# Fitting a helical minibinder to the strands of a bacteriophage protein

An exposed surface of β-strands poses a mixed chemical problem: a binder has to cover greasy side chains while leaving partners for the backbone groups and charges among them. Here the leucine, phenylalanine, isoleucine and tyrosine side chains of the site lay near lysine, arginine and glutamate. The target was a protein from a tailed Siphoviridae bacteriophage, listed as portal protein, 15 protein and head protein.

Target sequence: MAEPLKYNKNIDLVKGESNLLFIAGLPVAYAKKDDFKFSPSTIDVASKFSGKYADKMGGKNEWSLSVEAFVSKTSGHMSYEALENIAASGKAVPFEICAVTLVDDNGVRSITKGAVFRKGRVTVSDLSKASSAGEYETCTCTLNGSGPLLNAEGNEIGSTEALTAAGVTIS

Starting binder: SNEEKEILLQVLMQEMYQDYKENGEFTEEQIKKYKKELMNILGLSEEEAEKDVEEIIEMIKEMASN

Co-folded model of the target and the binder:
């Protein structure tokens, strides 16, 4: 049974707090602009009773992320061609943003995947190549949410569970 | 593992990008650090790592100018 982590030195957790985006399980560089566009939608409920009931009913939330990514030309990594095929397929793939902690212990660097910030599924659109040099390139694209945007616990953002986890009380 | 190497590479490129945004250039000390990290991550010779660092720097500068 693992004991609770006892923090008594910097050597256990050295900084290096990078948020990495994972698309289809492959790491992609952190977006340099907006993390998210979160646009709540409302359901336009045609009511025979007239009044404000439509304003009280929330719709499905829409979300997207604009990404500028480092990609590799190397097979087996997230490449421009991999993203192009995902985009052309129209299929939603797993998406995750999580912390990555870099630990430098005895001059040996290692990484630990840390807390999930957000996860869900996305489609890829508006893909274009931005810059390229040798084996390295960048591209831009839009990730469009497909289904709910989830917190670390797997609860939909805006749900009762997610509100409680965030310390928000709605009365 | 290949996943760990990819994550380390992405973290390195992210660090290089942030360093450039903060300073507008790369110091010789930073370049030495990046080369050493690439050698460790990808198993490159010093000559290969120097070439790759130059490519990543060129890419970052182009990216930042847009």
């Amino acid at each position: 049974m693992a004991e609770p982590l006892k923090y008594n030195k910097n050597i256990d957790l050295v900084k290096g707090e990078s948020n990495l985006l994972f698309i289809a399980g492959l790491p992609v560089a952190y977006a340099k602009k907006d993390d998210f566009k979160f646009s709540p939608s409302t359901i336009d409920v045609a009511s025979k009773f007239s009044g404000k009931y439509a304003d009280k009913m929330g719709g499905k939330n829409e979300w997207s992320l604009s990404v500028e990514a480092f990609v590799s030309k190397t097979s087996g990594h997230m490449s421009y061609e991999a993203l192009e095929n995902i985009a052309a397929s129209g299929k939603a793939v797993p998406f995750e943003i999580c912390a990555v902690t870099l630990v430098d212990d005895n001059g040996v660097r290692s990484i630990t995947k840390g807390a999930v910030f957000r996860k869900g599924r996305v489609t890829v659109s508006d893909l274009s190549k931005a810059s390229s040099a040798g084996e390295y390139e960048t591209c831009t694209c839009t990730l469009n949410g497909s289904g709910p945007l989830l917190n670390a616990e797997g609860n939909e953002i805006g749900s009762t569970e997610a509100l409680t986890a965030a310390g928000v009380t709605i009365s | 593992s290949n996943e760990e190497k990819e994550i380390l590479l992405q973290v390195l490129m992210q660090e290089m990008y942030q360093d450039y945004k903060e300073n507008g250039e790369f110091t010789e000390e930073q370049i030495k650090k990046y080369k050493k990290e690439l050698m460790n991550i990808l198993g490159l010779s010093e000559e290969e790592a120097e070439k790759d660092v130059e490519e990543i720097i060129e890419m970052i500068k182009e990216m930042a100018s847009n």

The 66-residue binder had three helices, with the first and third making most of the contacts. All structures and effects on binding came from computation, so they are plausible estimates and not measurements. Every replacement was made in the binder, and each variant was built on, and compared with, the best design so far.

## Isoleucine 7 to methionine

Predicted affinity was higher, and the replacement was kept. In the first helix, Ile7 had touched target Pro27 and Ile111. Met7 retained both and also reached Leu20, Phe22 and Lys113, suggesting that a longer, flexible side chain covered this largely hydrophobic patch more fully.

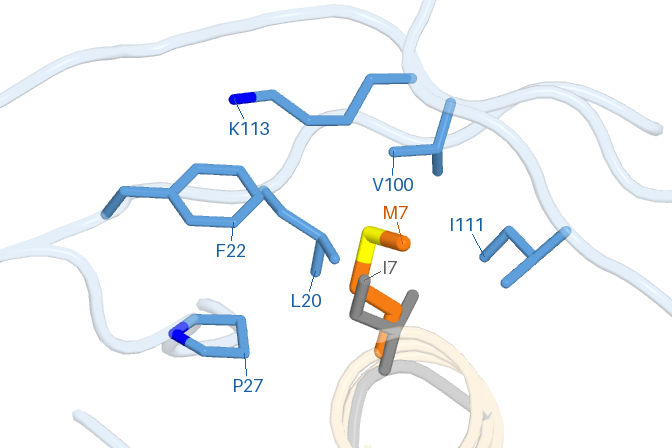
Isoleucine 7 to methionine near target Leu20, Phe22, Pro27 and Ile111, with the old side chain gray, the new orange and target residues blue. Only one of the repeated predictions is pictured each time, with dashes for its possible hydrogen bonds; some don't hold up in repeat predictions, and the text doesn't count them.

## Leucine 9 to isoleucine, leucine 42 to serine

This variant was predicted to bind worse. Leu9 had rested against target His77, while Leu42 in the second helix grazed His77 and Tyr136. Neither new residue held a steady contact, so lost nonpolar coverage may explain the decline.

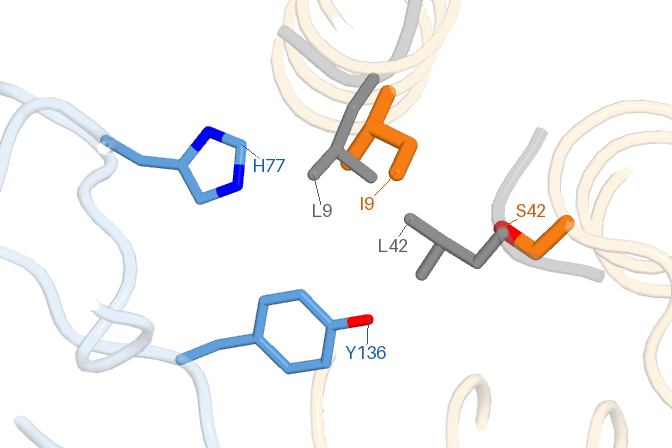
Leucine 9 to isoleucine and leucine 42 to serine, with target His77 and Tyr136.

## Glutamate 4 to isoleucine, leucine 8 to threonine

The predicted effect was strongly negative, and the binder could no longer be placed reliably. Glu4 had hydrogen-bonded to the backbone of target Ile111, and Leu8 had lain along Arg109, Ser110 and Ile111. Isoleucine's side chain cannot form that bond and threonine offers less nonpolar surface, so either could have contributed.

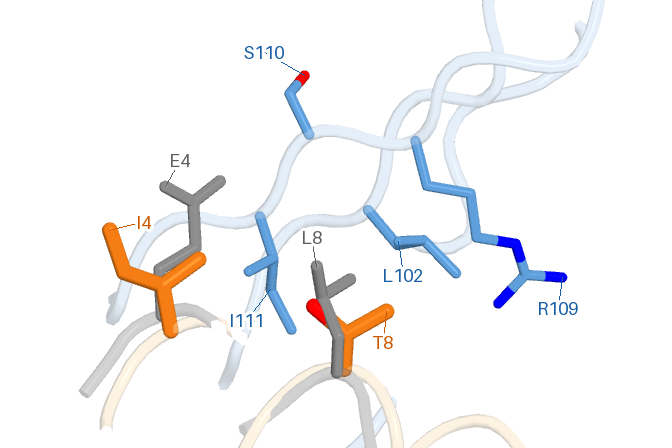
Glutamate 4 to isoleucine and leucine 8 to threonine, with target Arg109, Ser110 and Ile111.

## Methionine 7 to histidine, glutamate 37 to glutamine, glutamate 58 to aspartate

Predicted affinity was far lower, with no trustworthy bound arrangement. A polar ring plausibly suited Met7's hydrophobic patch poorly, but the variant also removed the charge behind Glu37's salt bridge to target Arg109 and shortened the side chain facing target Ala133.

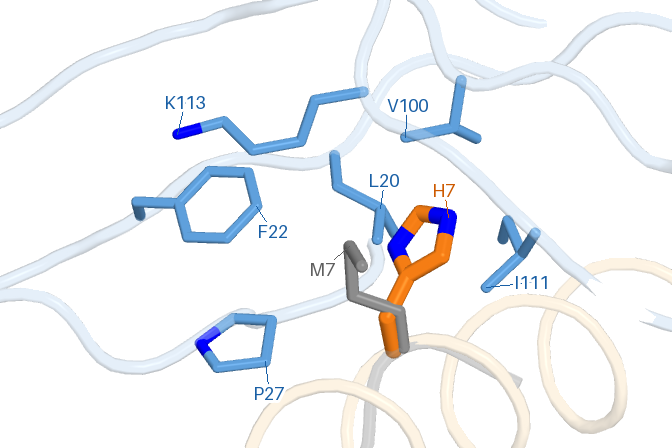
Methionine 7 to histidine, overlaid on the earlier pose, with target Leu20, Phe22, Pro27 and Ile111.

## Glutamate 3 to aspartate, glutamate 4 to asparagine

Predicted binding was essentially unchanged, and the pair was not kept. Asp3 lost a marginal contact with target Lys113. Asn4 still touched target Ile111 but gave up Ser110 and the backbone hydrogen bond, so that bond appeared dispensable here.

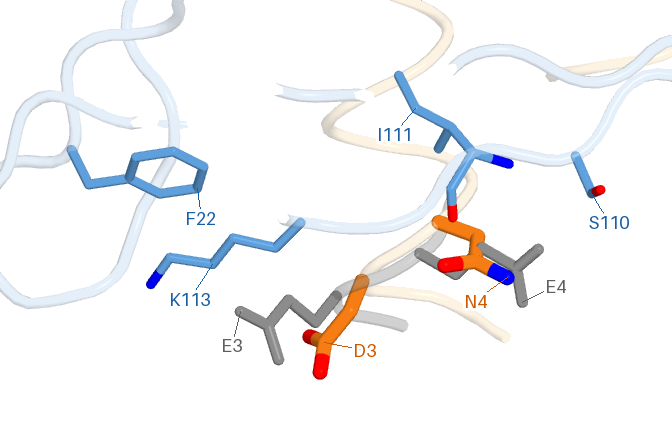
Glutamate 3 to aspartate and glutamate 4 to asparagine, with target Ser110, Ile111 and Lys113.

## Asparagine 2 to methionine, aspartate 52 to histidine, glutamate 55 to aspartate

This variant outperformed by a wide margin in silico and became the best design so far. In the third helix, His52 packed against and hydrogen-bonded to target Tyr136, as Asp52 had. Asp55 stayed on target Ala133 and Gly134 but lost a backbone bond to Glu135, while position 2 still had no steady partner. Elsewhere, binder Gln14 gained a bond to the backbone of target Tyr30.

These contacts hardly explained so large a gain. Removing a negative charge near target Glu135 and Glu137 may have helped, but no replacement was tested alone.

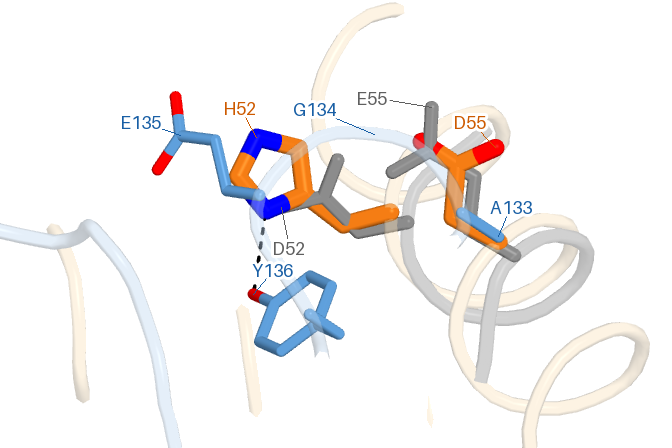
Aspartate 52 to histidine and glutamate 55 to aspartate, with target Ala133, Gly134, Glu135 and Tyr136.

## Tyrosine 17 to leucine, glutamate 37 to proline, glutamate 62 to arginine

Together these were computed to be highly unfavorable. Pro37 lost the salt bridge to target Arg109 and may have distorted the second helix, since proline lacks a backbone NH. New contacts did not compensate: Leu17 kept target Phe70 and added Ala31, and Arg62 kept target Ser131 and bonded to the Ser132 backbone.

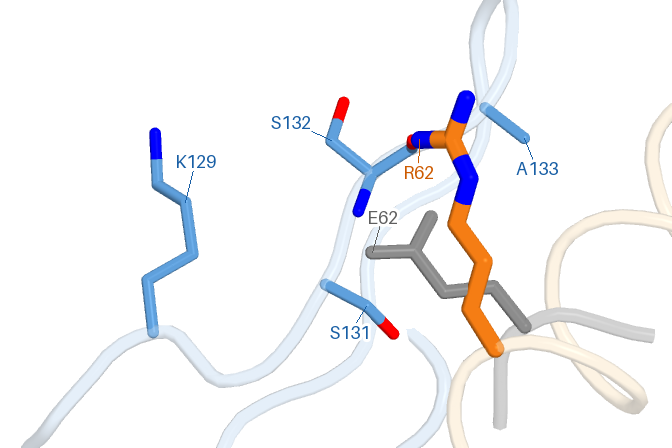
Glutamate 62 to arginine, with target Ser131, Ser132 and Ala133.

## Lysine 36 to arginine, methionine 59 to valine

The predicted effect was neutral, and neither was retained. Arg36 lost a glancing contact with target Gly107. Val59 gave up target Phe70, Glu137 and a backbone bond to Ser131, but kept Tyr136 and Thr138 and gained Ser132 and Ala133, perhaps an even trade.

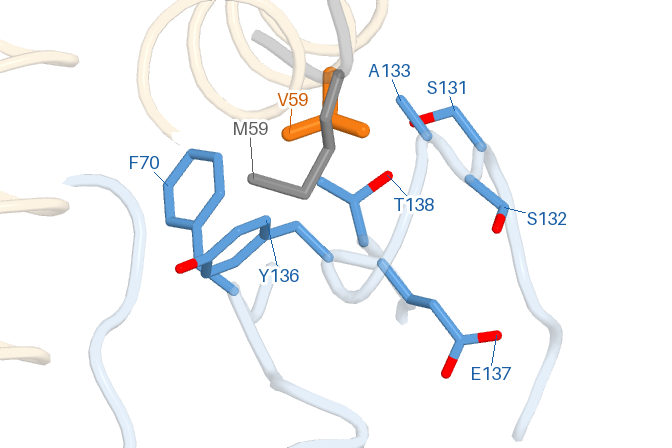
Methionine 59 to valine, with target Phe70, Ala133, Tyr136 and Thr138.

## Glutamate 58 to methionine, methionine 59 to valine, serine 65 to alanine

This variant performed about equally in silico and was set aside. Met58 touched target Ala133 as glutamate had, and position 65 stayed clear of the interface. Val59 retained target Phe70 this time, again suggesting that a smaller hydrophobic residue could serve there.

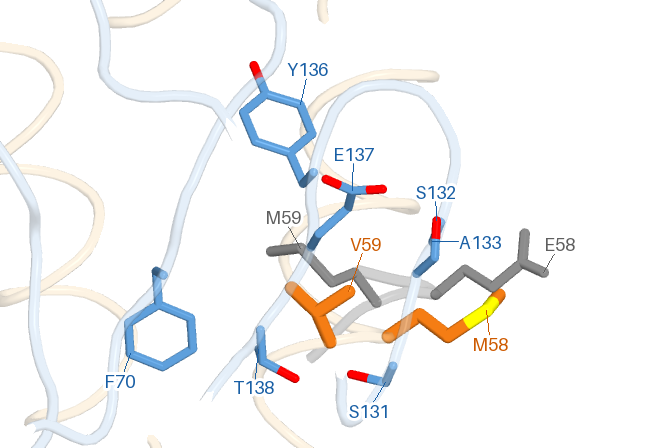
Glutamate 58 to methionine and methionine 59 to valine, with target Phe70, Ala133 and Tyr136.

## Lysine 33 to tyrosine, glutamate 62 to arginine

Predicted affinity fell. Tyr33 exchanged a like-charge approach to target Arg109 for a hydrogen bond and touched target Leu5, while Arg62 again bonded to the target's Ser132 backbone. These apparent gains left the decline unexplained.

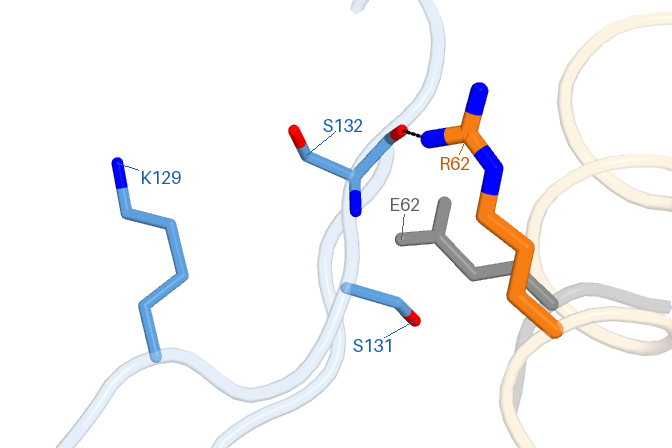
Glutamate 62 to arginine, with target Lys129, Ser131 and Ser132.

## Glutamine 10 to phenylalanine, methionine 13 to tyrosine

The pair was predicted to bind much worse. Phe10 kept target Pro27 and Val28 and added Ala29, but lost glutamine's hydrogen bond to the Phe70 backbone. Tyr13 met target Phe70 and Tyr136 as methionine had. Binder Glu6, Leu9 and Gln14 each lost a contact, hinting that the rings crowded the first helix.

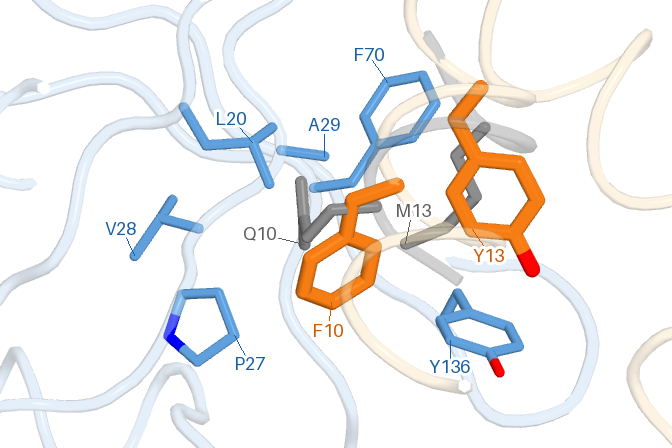
Glutamine 10 to phenylalanine and methionine 13 to tyrosine, with target Pro27, Val28, Phe70 and Tyr136.

## Glutamate 3 to leucine, lysine 36 to arginine

These were computed to be favorable, and both were carried forward. Leu3 traded a salt bridge with target Lys113 for light contact with Phe22, Gly25, Pro27 and Lys113, possibly extending the hydrophobic coverage beside binder Met7. Arg36 had no steady partner, making leucine the likelier contributor, though it was never isolated.

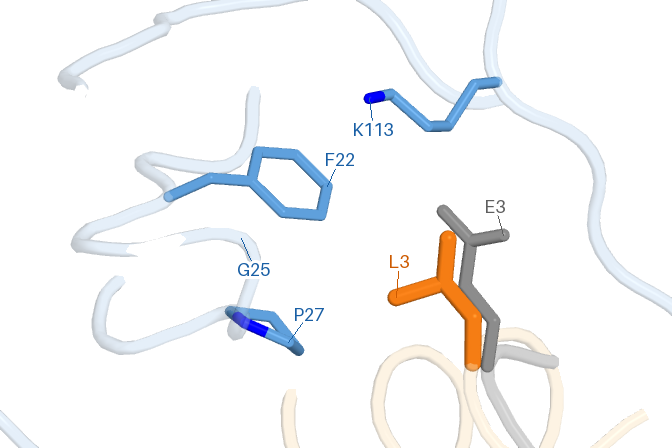
Glutamate 3 to leucine, with target Phe22, Gly25, Pro27 and Lys113.

## Glutamate 6 to serine, isoleucine 60 to threonine, glutamate 62 to arginine

The variant underperformed in silico. The shorter Ser6 hydrogen-bonded to target His77 but no longer reached Gly76. Thr60 still brushed target Phe70, and Arg62 still touched Ser131. Binder Gln10 also lost its bond to the target's Phe70 backbone, leaving several possible causes.

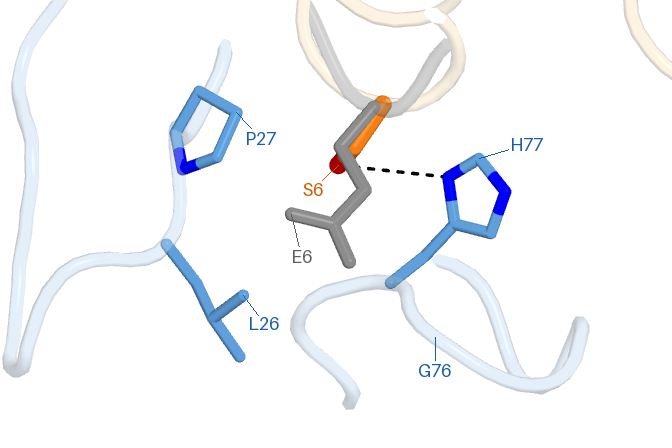
Glutamate 6 to serine, with target Pro27, Gly76 and His77.

## Glutamate 58 to methionine, glutamate 62 to arginine

The predicted effect was negative. Met58 stayed on target Ala133, while Arg62 swapped packing against target Ser131 for a bond to the Ser132 backbone. Met58 had appeared in a neutral variant, whereas every variant with Arg62 fared worse, casting suspicion on the charge reversal near target Lys129.

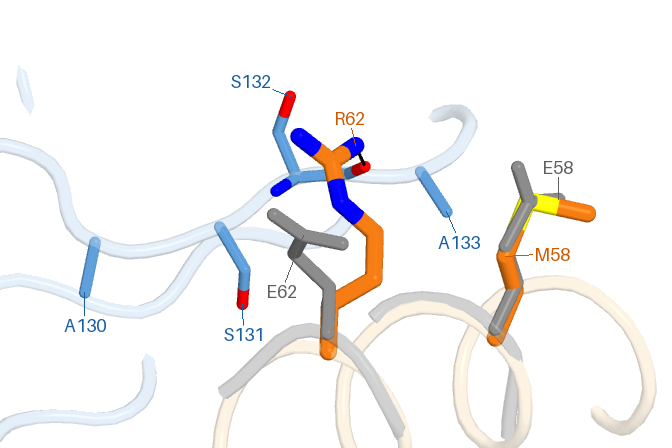
Glutamate 58 to methionine and glutamate 62 to arginine, with target Ser131, Ser132 and Ala133.

## Lysine 21 to arginine, glutamate 37 to aspartate, leucine 44 to isoleucine

Predicted affinity was lower. Asp37 preserved the salt bridge to target Arg109, and positions 21 and 44 had no steady target contacts before or after. The cause may have been indirect, as binder Gln14 left target Tyr30 and Phe70, and Gln10's bonding shifted from Phe70 to Ala29.

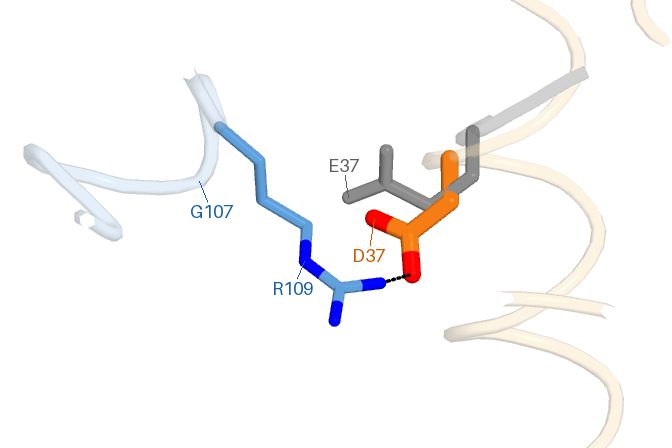
Glutamate 37 to aspartate, with target Gly107 and Arg109.

## Lysine 5 to serine, glutamate 15 to aspartate, isoleucine 56 to valine

This combination was computed to be unfavorable. Asp15 kept the salt bridge to target Arg109 and added one to target Lys15. Ser5 lost a faint contact with target His77, and Val56 offered less surface to target Tyr136. Serine and aspartate also favor helices less than the residues they replaced, which may have mattered.

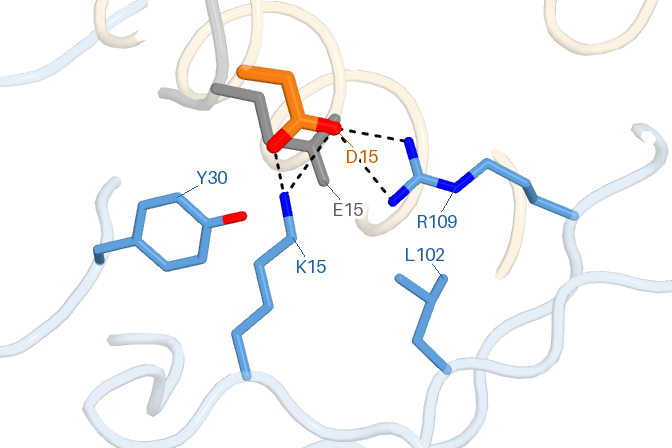
Glutamate 15 to aspartate, with target Lys15, Tyr30 and Arg109.

## Glutamine 10 to leucine, glutamine 14 to lysine, glutamate 58 to aspartate

The variant was predicted to bind less well. Leu10 packed against target Pro27, Val28 and Ala29 but lost glutamine's bonds to the Val28 and Phe70 backbones. Lys14 added a bond to the target's Asn19 backbone, and Asp58 only skimmed target Ala133. As with phenylalanine, a nonpolar residue at position 10 may have left backbone groups unsatisfied.

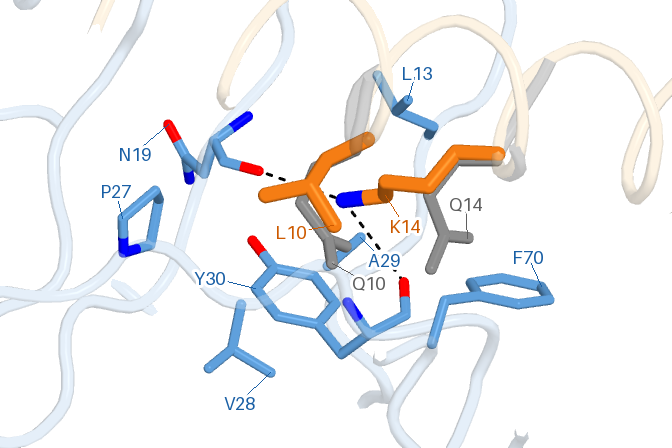
Glutamine 10 to leucine and glutamine 14 to lysine, with target Asn19, Val28, Tyr30 and Phe70.

## Leucine 42 to tryptophan

This replacement underperformed in silico. Leu42 had grazed target Thr74, His77 and Tyr136, whereas Trp42 settled against His77 alone. Binder Gln14 lost target Tyr30 and Phe70, so the bulky ring may have shifted the interface.

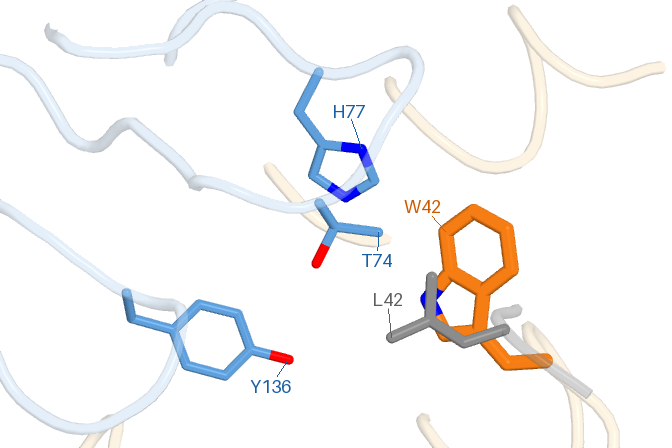
Leucine 42 to tryptophan, with target Thr74, His77 and Tyr136.

## Glutamate 4 to glutamine

The predicted effect was negative. Gln4 reproduced glutamate's contacts with target Ser110 and Ile111, including the backbone bond, although binder Gln14 again lost target Tyr30 and Phe70. Local contacts did not explain the result, and lost charge alone was unconvincing because an earlier variant with Asn4 had been neutral.

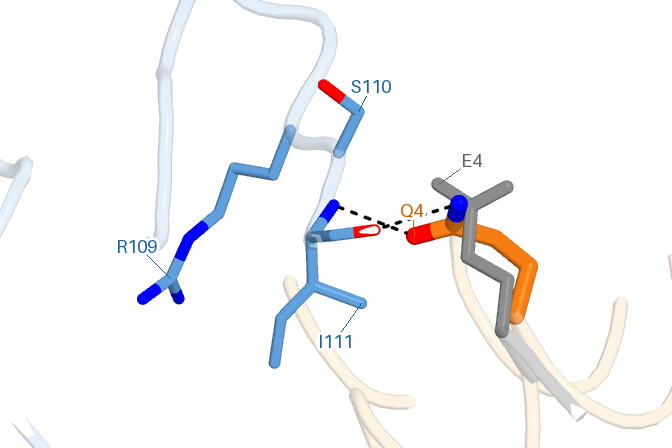
Glutamate 4 to glutamine, with target Arg109, Ser110 and Ile111.

## The resulting design

The best design overall carried Met2, Leu3, Met7, Arg36, His52 and Asp55. It was predicted to bind far better than the starting design, with a confidently modelled interface.

Final binder: SMLEKEMLLQVLMQEMYQDYKENGEFTEEQIKKYKRELMNILGLSEEEAEKHVEDIIEMIKEMASN

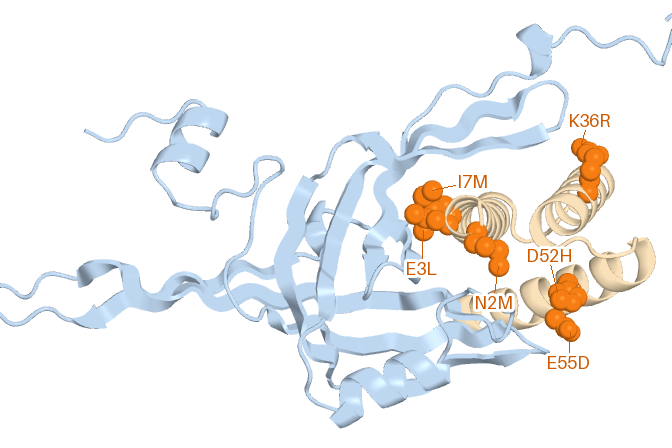
The final complex, with the target pale blue, the binder pale orange and side chains differing from the start as orange spheres.

## What the predictions favored at this site

The clearest preference was for a long hydrophobic side chain at binder position 7, covering target Leu20, Phe22, Pro27 and Ile111. Leucines at 3 and 8 flanked it, and Glu4 did better than glutamine. Gln10 supplied hydrogen bonds to the target backbone, and both variants that made it nonpolar fared worse.

Around target Phe70 and Tyr136, the favored design used Met13, Tyr17, Ile56, Met59 and Met63, with valine apparently tolerated at 59. His52 and Asp55 were favored as a package with Met2. The acidic binder residues 15 and 37 paired with target Arg109.

The predictions argued against tryptophan at 42 and, with less certainty because other replacements accompanied them, histidine at 7, threonine at 8, aromatic rings at 10 and 13, proline at 37 and arginine at 62. An extra hydrogen bond or salt bridge was no guarantee of higher predicted affinity.